Shaping a minibinder against a bacterial VOC domain protein

The surface covered by this 93-residue minibinder, on a bacterial VOC domain-containing protein, spanned several strands and their neighbouring helices and loops. The strands offered hydrophobic side chains mixed with histidines and acidic residues, while the helices added nonpolar patches and several positive charges.

Target sequence: MDIERITEIGIAVEDLEQATRLFVEVLGATAEPVRVVERYQMRYCMCRLGKVDFELMEPLEDQGVIADFLRKRGSGLHHVAFAVKDIEDGALVLERKGVRFVEDVPFDLCLEGVDFAGRRFDADVKITFAHPASLLGVLFEFIEYPPGYQTP

Starting binder: MSEKEEERKMTQLMHNIIKGVFSALKPEEVEDARYQVFRDPDGRRVDRLTMRTTRDKYEELKRIFGDDEEENVRVTYNEKDNTATIELRSRPR

Modelled complex:
């Protein structure tokens, strides 16, 4: 697997407004509007810092997937996503080295775009998750973008 | 909704479910996690995530991902082998 760059870092936080202010006012990130995911009882804010998107995630109440994360593990690193080339062959190589993938083969997925400079775009990618137990307890996500894909 | 659009949405939902499972449960609480896609005897697409876990962790997943959303998400547990299953199923055609 040819890892080109980190594309996203997910962070579970207790106070989304405070965390977003830290990223924007101290670190110079550009923040997108807060979004709510009712199914998981959470909200999140995507903050672009350099070439990496940080997904800051907060529970709405004391229930849901992020609330459970905070209760069990505290605030901090939730997941890391990588842009890669040769994901299918690369996943086979990593499996031989002891990495466990959740998917049998990387799957096609349409990632709904984020607004960049007022534009939305979607990308048809191949994606797979590595089980966190095989990578230091962190959820790794590997994403192969279409050939010639560039952010607007 | 076309069949292709429905299948893309099913994959997107399962991608989010996998992320949610590893958010809600610690890595050591989820063994042998495996995502599979197949067709049932009626020709409907099934996305299936299986894992070995304890009954109380299954109950946590059931609370988070269960049928309260009234449809194509089903969370079950097999006591014989301690396997929790989260399934998505396409609508009948």
């Amino acid at each position: 697997m040819d890892i080109e760059r980190i594309t996203e870092i997910g962070i579970a936080v207790e106070d989304l407004e405070q965390a977003t202010r830290l990223f924007v006012e101290v670190l110079g990130a550009t923040a997108e509007p807060v979004r709510v995911v009712e199914r998981y009882q959470m909200r999140y804010c995507m903050c672009r810092l350099g070439k990496v998107d940080f997904e800051l995630m907060e529970p709405l109440e004391d229930q849901g997937v992020i609330a459970d994360f905070l209760r069990k593990r505290g605030s901090g690193l939730h997941h890391v996503a990588f842009a890669v080339k040769d994901i299918e062959d690369g996943a086979l190589v990593l499996e031989r080295k002891g990495v466990r993938f959740v998917e049998d083969v990387p799957f096609d997925l349409c990632l709904e775009g984020v607004d960049f400079a007022g534009r939305r775009f979607d990308a048809d990618v191949k994606i797979t998750f590595a089980h966190p137990a095989s990578l230091l307890g962190v959820l790794f996500e590997f994403i192969e973008y279409p050939p010639g894909y560039q952010t607007p | 909704m076309s069949e292709k659009e429905e299948e893309r949405k099913m994959t997107q939902l399962m991608h989010n479910i996998i992320k949610g499972v590893f958010s809600a449960l610690k890595p050591e609480e989820v063994e042998d996690a495996r995502y599979q896609v197949f067709r049932d005897p009626d020709g409907r697409r099934v996305d299936r995530l299986t894992m070995r876990t304890t009954r109380d962790k299954y109950e946590e997943l059931k609370r988070i991902f269960g049928d309260d959303e009234e449809e194509n998400v089903r969370v079950t547990y097999n006591e014989k082998d301690n396997t929790a299953t989260i399934e998505l199923r396409s609508r009948p055609r």

Every structure and every change in binding described here was computed, and none was measured. Each mutant was built from, and compared with, the best design so far, called the reference.

1. The first mutant changed R to H at position 8, I to L at 18, E to V at 29 and R to K at 34. Binder I18 had rested against target V102 and F129, while R8, E29 and R34 formed salt bridges with target D124, K72 and D104, respectively. The mutant ranked far worse and could not be placed reliably on the target. Disrupted charge pairs may have contributed, but no single replacement could be blamed.

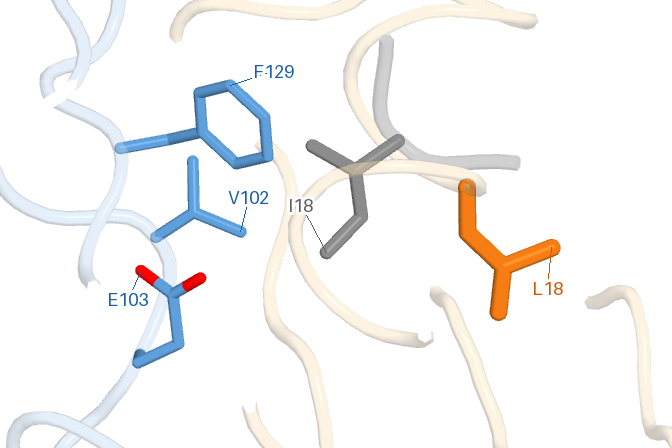
I to L at position 18, overlaid on the reference pose, with the old side chain gray, the new one orange and target V102, E103 and F129 blue. Only one of the repeated predictions is pictured each time, with dashes for its possible hydrogen bonds; the description keeps to bonds found in a majority of the models.

2. I to P at position 18 replaced the same isoleucine, in the binder's first helix beside target V102 and F129. This was predicted to impair binding severely, and no dependable complex emerged. Proline lacks the backbone hydrogen that helical bonding needs, so it probably distorted the helix.

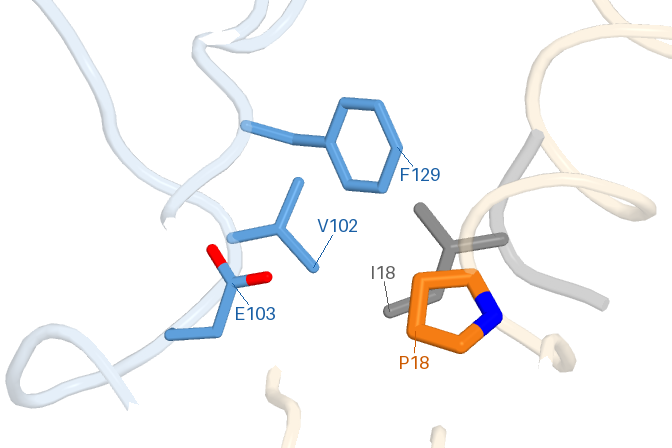
I to P at position 18, overlaid on the reference pose beside target V102, E103 and F129.

3. A to G at position 24 removed a methyl group from the end of that helix, where alanine touched target V65. The result ranked much worse. Glycine kept a backbone hydrogen bond to target K72 but lost the V65 contact, and binder S23 lost its bond to the V65 backbone. The methyl probably both filled space and steadied the helix.

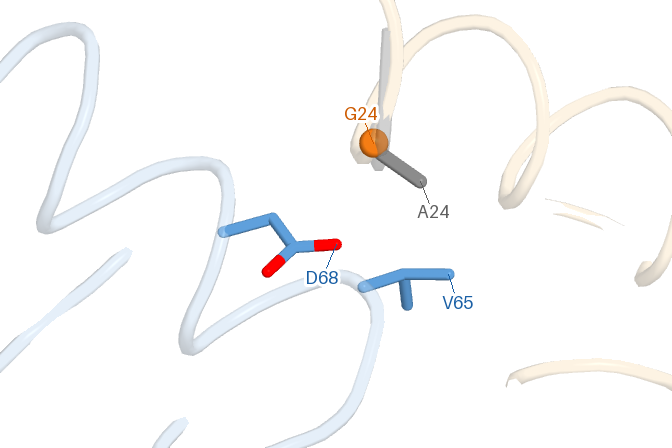
A to G at position 24, with target V65 and D68.

4. H to L at position 15 altered a helix residue that lay against target L109, I127 and F129 and hydrogen-bonded to E141. It was predicted to be very harmful. Leucine kept the packing and reached target F107, but the E141 bond vanished, as did one from binder Q12 to target C110. Extra nonpolar contact apparently could not make up for depriving a carboxylate of its partner.

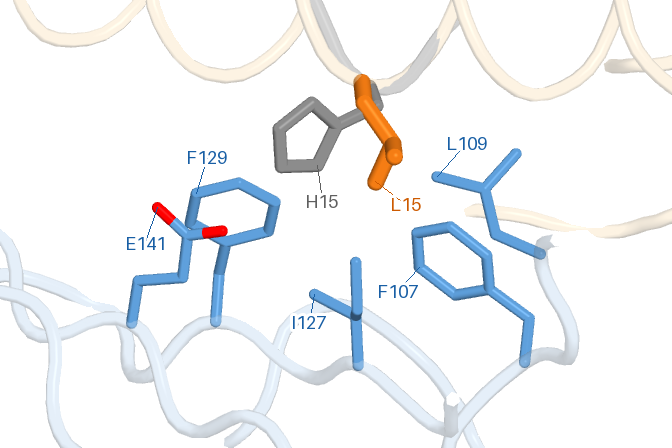
H to L at position 15, with target F107, L109, I127, F129 and E141.

5. Y to H at position 35 changed the binder's first strand, where tyrosine paired backbones with target V102 and leaned on E103 and F107. The replacement was predicted to improve binding, and this mutant became the reference. Histidine preserved those contacts and added a hydrogen bond to target E103, while binder H15 settled against target E141. The smaller polar ring seemed to suit a spot that was part aromatic and part acidic.

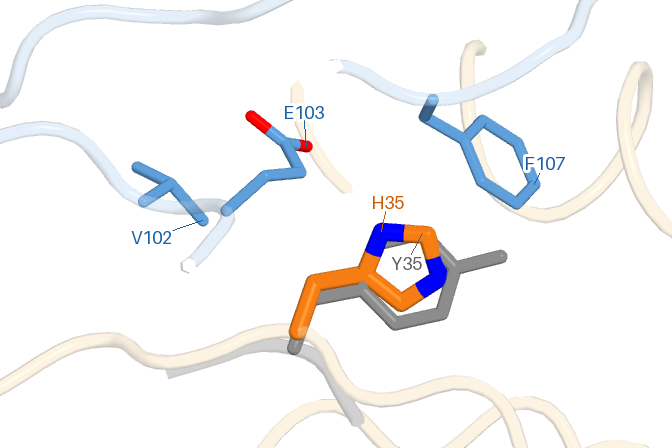
Y to H at position 35, with target V102, E103 and F107.

6. Next on the strand, Q to R at position 36 replaced a glutamine that had no lasting contact with the target. The ranking hardly moved, so the reference stayed. Arginine formed a salt bridge with target D104, whose benefit may have been offset by the cost of shedding water and fixing a flexible side chain.

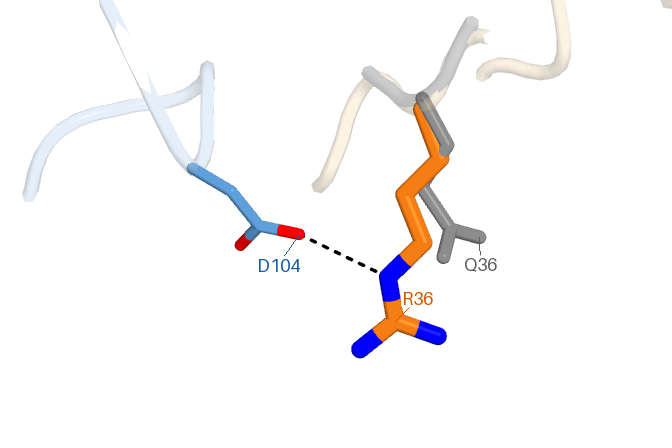
Q to R at position 36, with target D104.

7. S to A at position 23 removed a hydroxyl from the first helix, where serine touched and hydrogen-bonded to target V65 and H78. It was predicted to be harmless, but brought no clear gain and was not kept. Alanine nestled against target V65, F69 and H78, and its backbone bonded to R73, suggesting that the hydroxyl was dispensable.

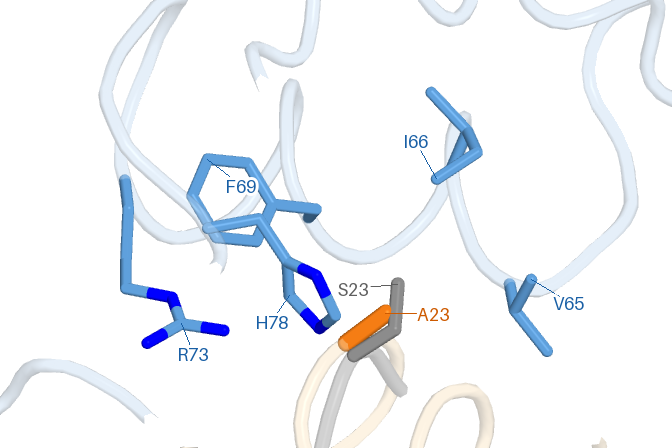
S to A at position 23, with target V65, I66, F69, R73 and H78.

8. This mutant combined I to P at position 18, K to R at 26, E to D at 29 and E to H at 60. Binder I18 had touched target F129, K26 had lain against target K72 and R73, and both glutamates had paired with that K72. It ranked far worse, with no trustworthy binding arrangement. Proline, already damaging alone, was the likeliest cause.

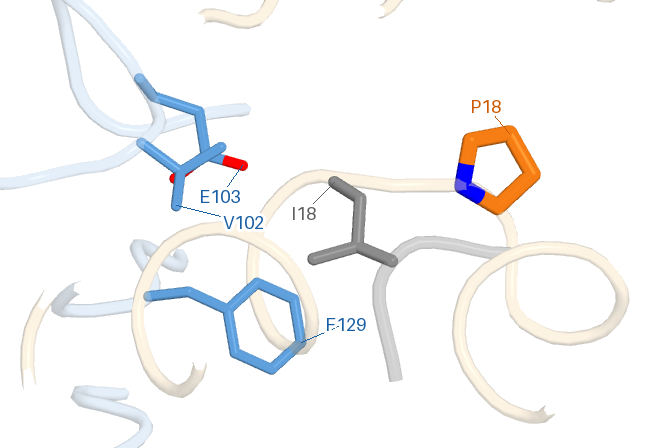
I to P at position 18, superimposed on the reference pose with target V102, E103 and F129.

9. N to D at position 16 put a charge on a helix residue resting against target Y40. Predicted binding was essentially unchanged, and the reference stood. Aspartate kept the contact, so shape may have mattered more than charge here.

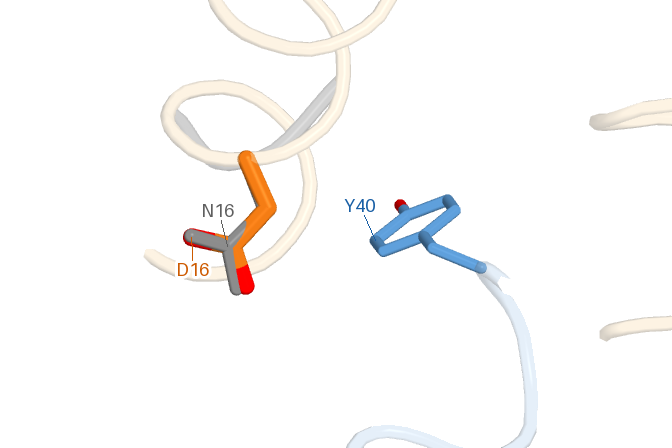
N to D at position 16, with target Y40.

10. K to I at position 19 came with P to N at 27, R to I at 45 and E to D at 60. Binder K19 had paired with target E8 and E55 and touched H79 and F129. Binder P27 lay in a loop against target P132, A133 and G137, E60 paired with target K72, and R45 had no stable partner. The set was predicted to impair binding greatly. I19 retained only target F129, N27 touched target P132 and bonded to the G137 backbone, and I45 and D60 made no lasting contact. Thinner packing was a plausible cause, though the replacements could not be separated.

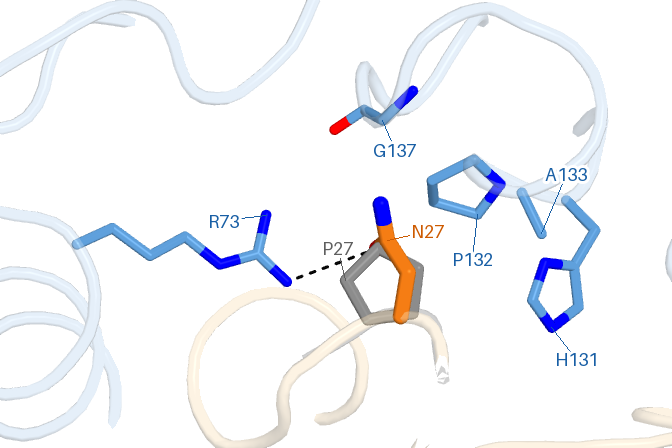
P to N at position 27, with target R73, H131, P132, A133 and G137.

11. K to E at position 19 was joined by K to R at 26, E to L at 29 and D to L at 47. Binder K19 had paired with target E8 and E55, K26 and E29 had engaged target K72, and D47 had no consistent contact. The mutant ranked much worse, and its placement was uncertain. A new negative charge may have been repelled by the two target glutamates, although this was not tested alone.

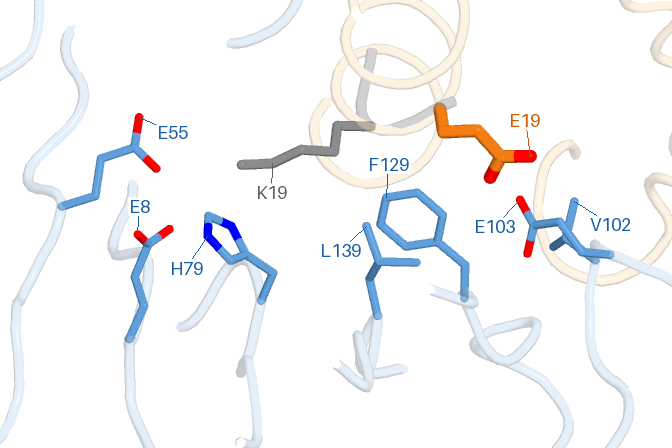
K to E at position 19, overlaid on the reference pose with target residues including E8, E55, H79 and F129.

12. K to M at position 19 was combined with S to A at 23, Q to R at 36 and M to L at 51. Binder K19 had bridged to target E8 and E55, S23 had bonded to target V65 and H78, and the other two lacked stable contacts. This mutant ranked better and became the reference, carrying all four replacements forward. M19 gave up the salt bridges and lay against target H78, H79 and F129. The backbones of M19 and A23 bonded to target H78, and R36 paired with target D104. Since A23 and R36 had each been neutral alone, methionine's flexible, unbranched fit among the rings was a plausible explanation, but L51 or a combined effect could not be excluded.

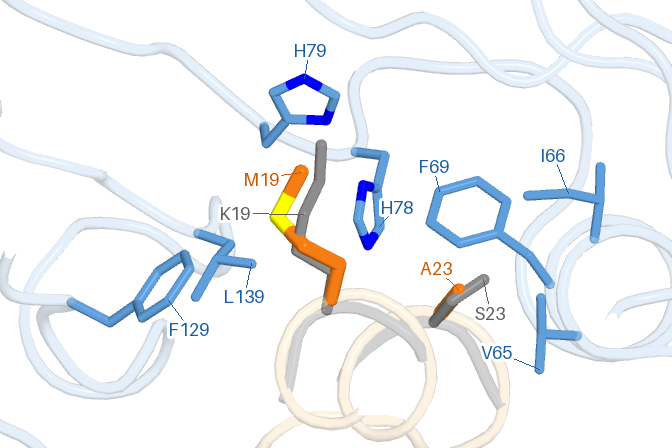
K to M at position 19 and S to A at 23, with target residues including V65, H78, H79 and F129.

13. F to A at position 22 accompanied E to S at 31, H to I at 35 and P to E at 92. Binder F22 had pressed against target H131, P132 and L139, and H35 against target V102, E103 and F107. The E31 backbone had bonded to target R100, while P92 had no regular partner. The combination was predicted to be very harmful and yielded no reliable complex. Losing two interface rings probably mattered, though neither loss was isolated.

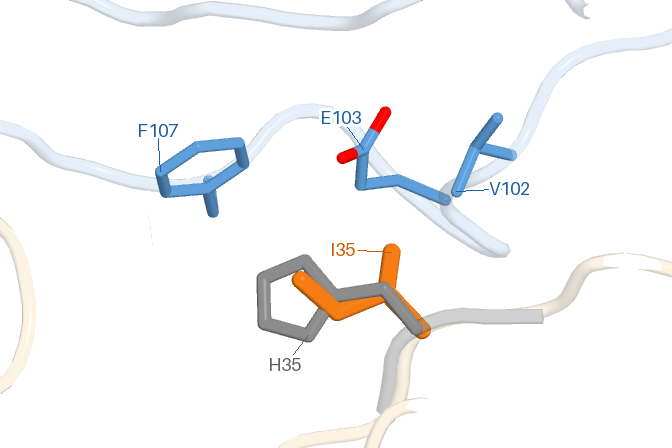
H to I at position 35, overlaid on the reference pose with target V102, E103 and F107.

14. Q to R at position 12 lengthened a helix side chain that touched target L109. It ranked about level with the reference and was not retained. Arginine kept that contact and added a salt bridge to target E112, another new charge pair that apparently earned little.

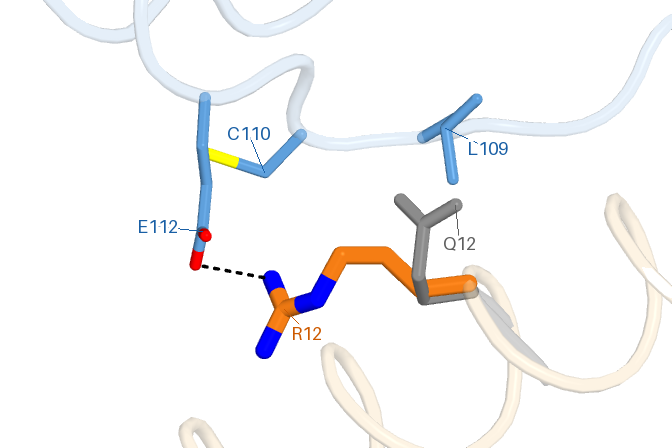
Q to R at position 12, with target L109, C110 and E112.

15. A to V at position 23 enlarged the residue tucked against target V65 and H78. This was predicted to impair binding sharply. Valine also reached target I66 and F69, but binder D32 lost its salt bridge to target R100, and H35 its packing against target V102. Since serine and alanine both fitted, the branched side chain may have crowded the site and shifted the binder.

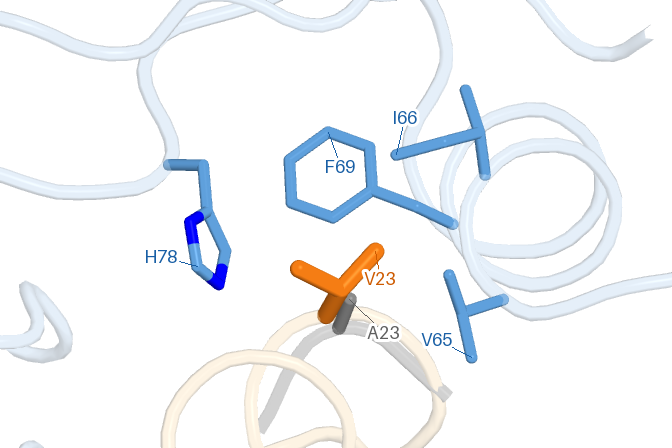
A to V at position 23, with target V65, I66, F69 and H78.

The best design was mutant 12, which ranked far better than the start and carried M19, A23, H35, R36 and L51.

Final binder: MSEKEEERKMTQLMHNIIMGVFAALKPEEVEDARHRVFRDPDGRRVDRLTLRTTRDKYEELKRIFGDDEEENVRVTYNEKDNTATIELRSRPR

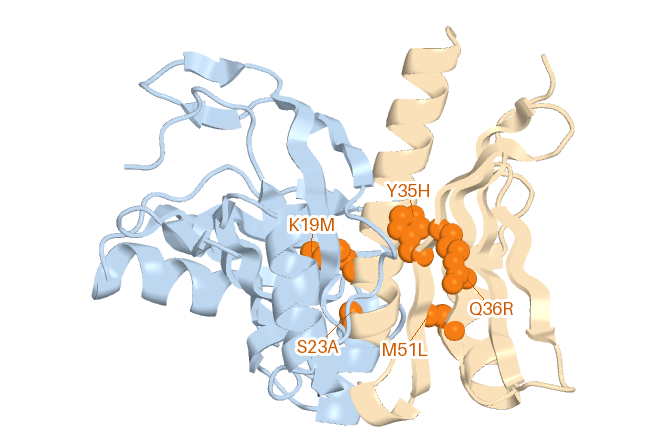
The final complex, with the target pale blue, the binder pale orange and side chains that differ from the start as orange spheres.

For this target, the predictions favored a helix lying across L109, F129 and H78, alongside a strand paired with the backbone of V102. On the binder, they favored histidines at 15 and 35, able to pack while hydrogen-bonding to target glutamates, a small alanine or serine at 23, and alanine at 24. Methionine at 19, the ring of F22 and the loop's P27 also belonged to the preferred interface, though their support came only from combined replacements. Added charges at 12, 16 and 36 made little predicted difference alone. The models argued against proline at 18, glycine at 24, branched bulk at 23 and a purely hydrophobic leucine at 15.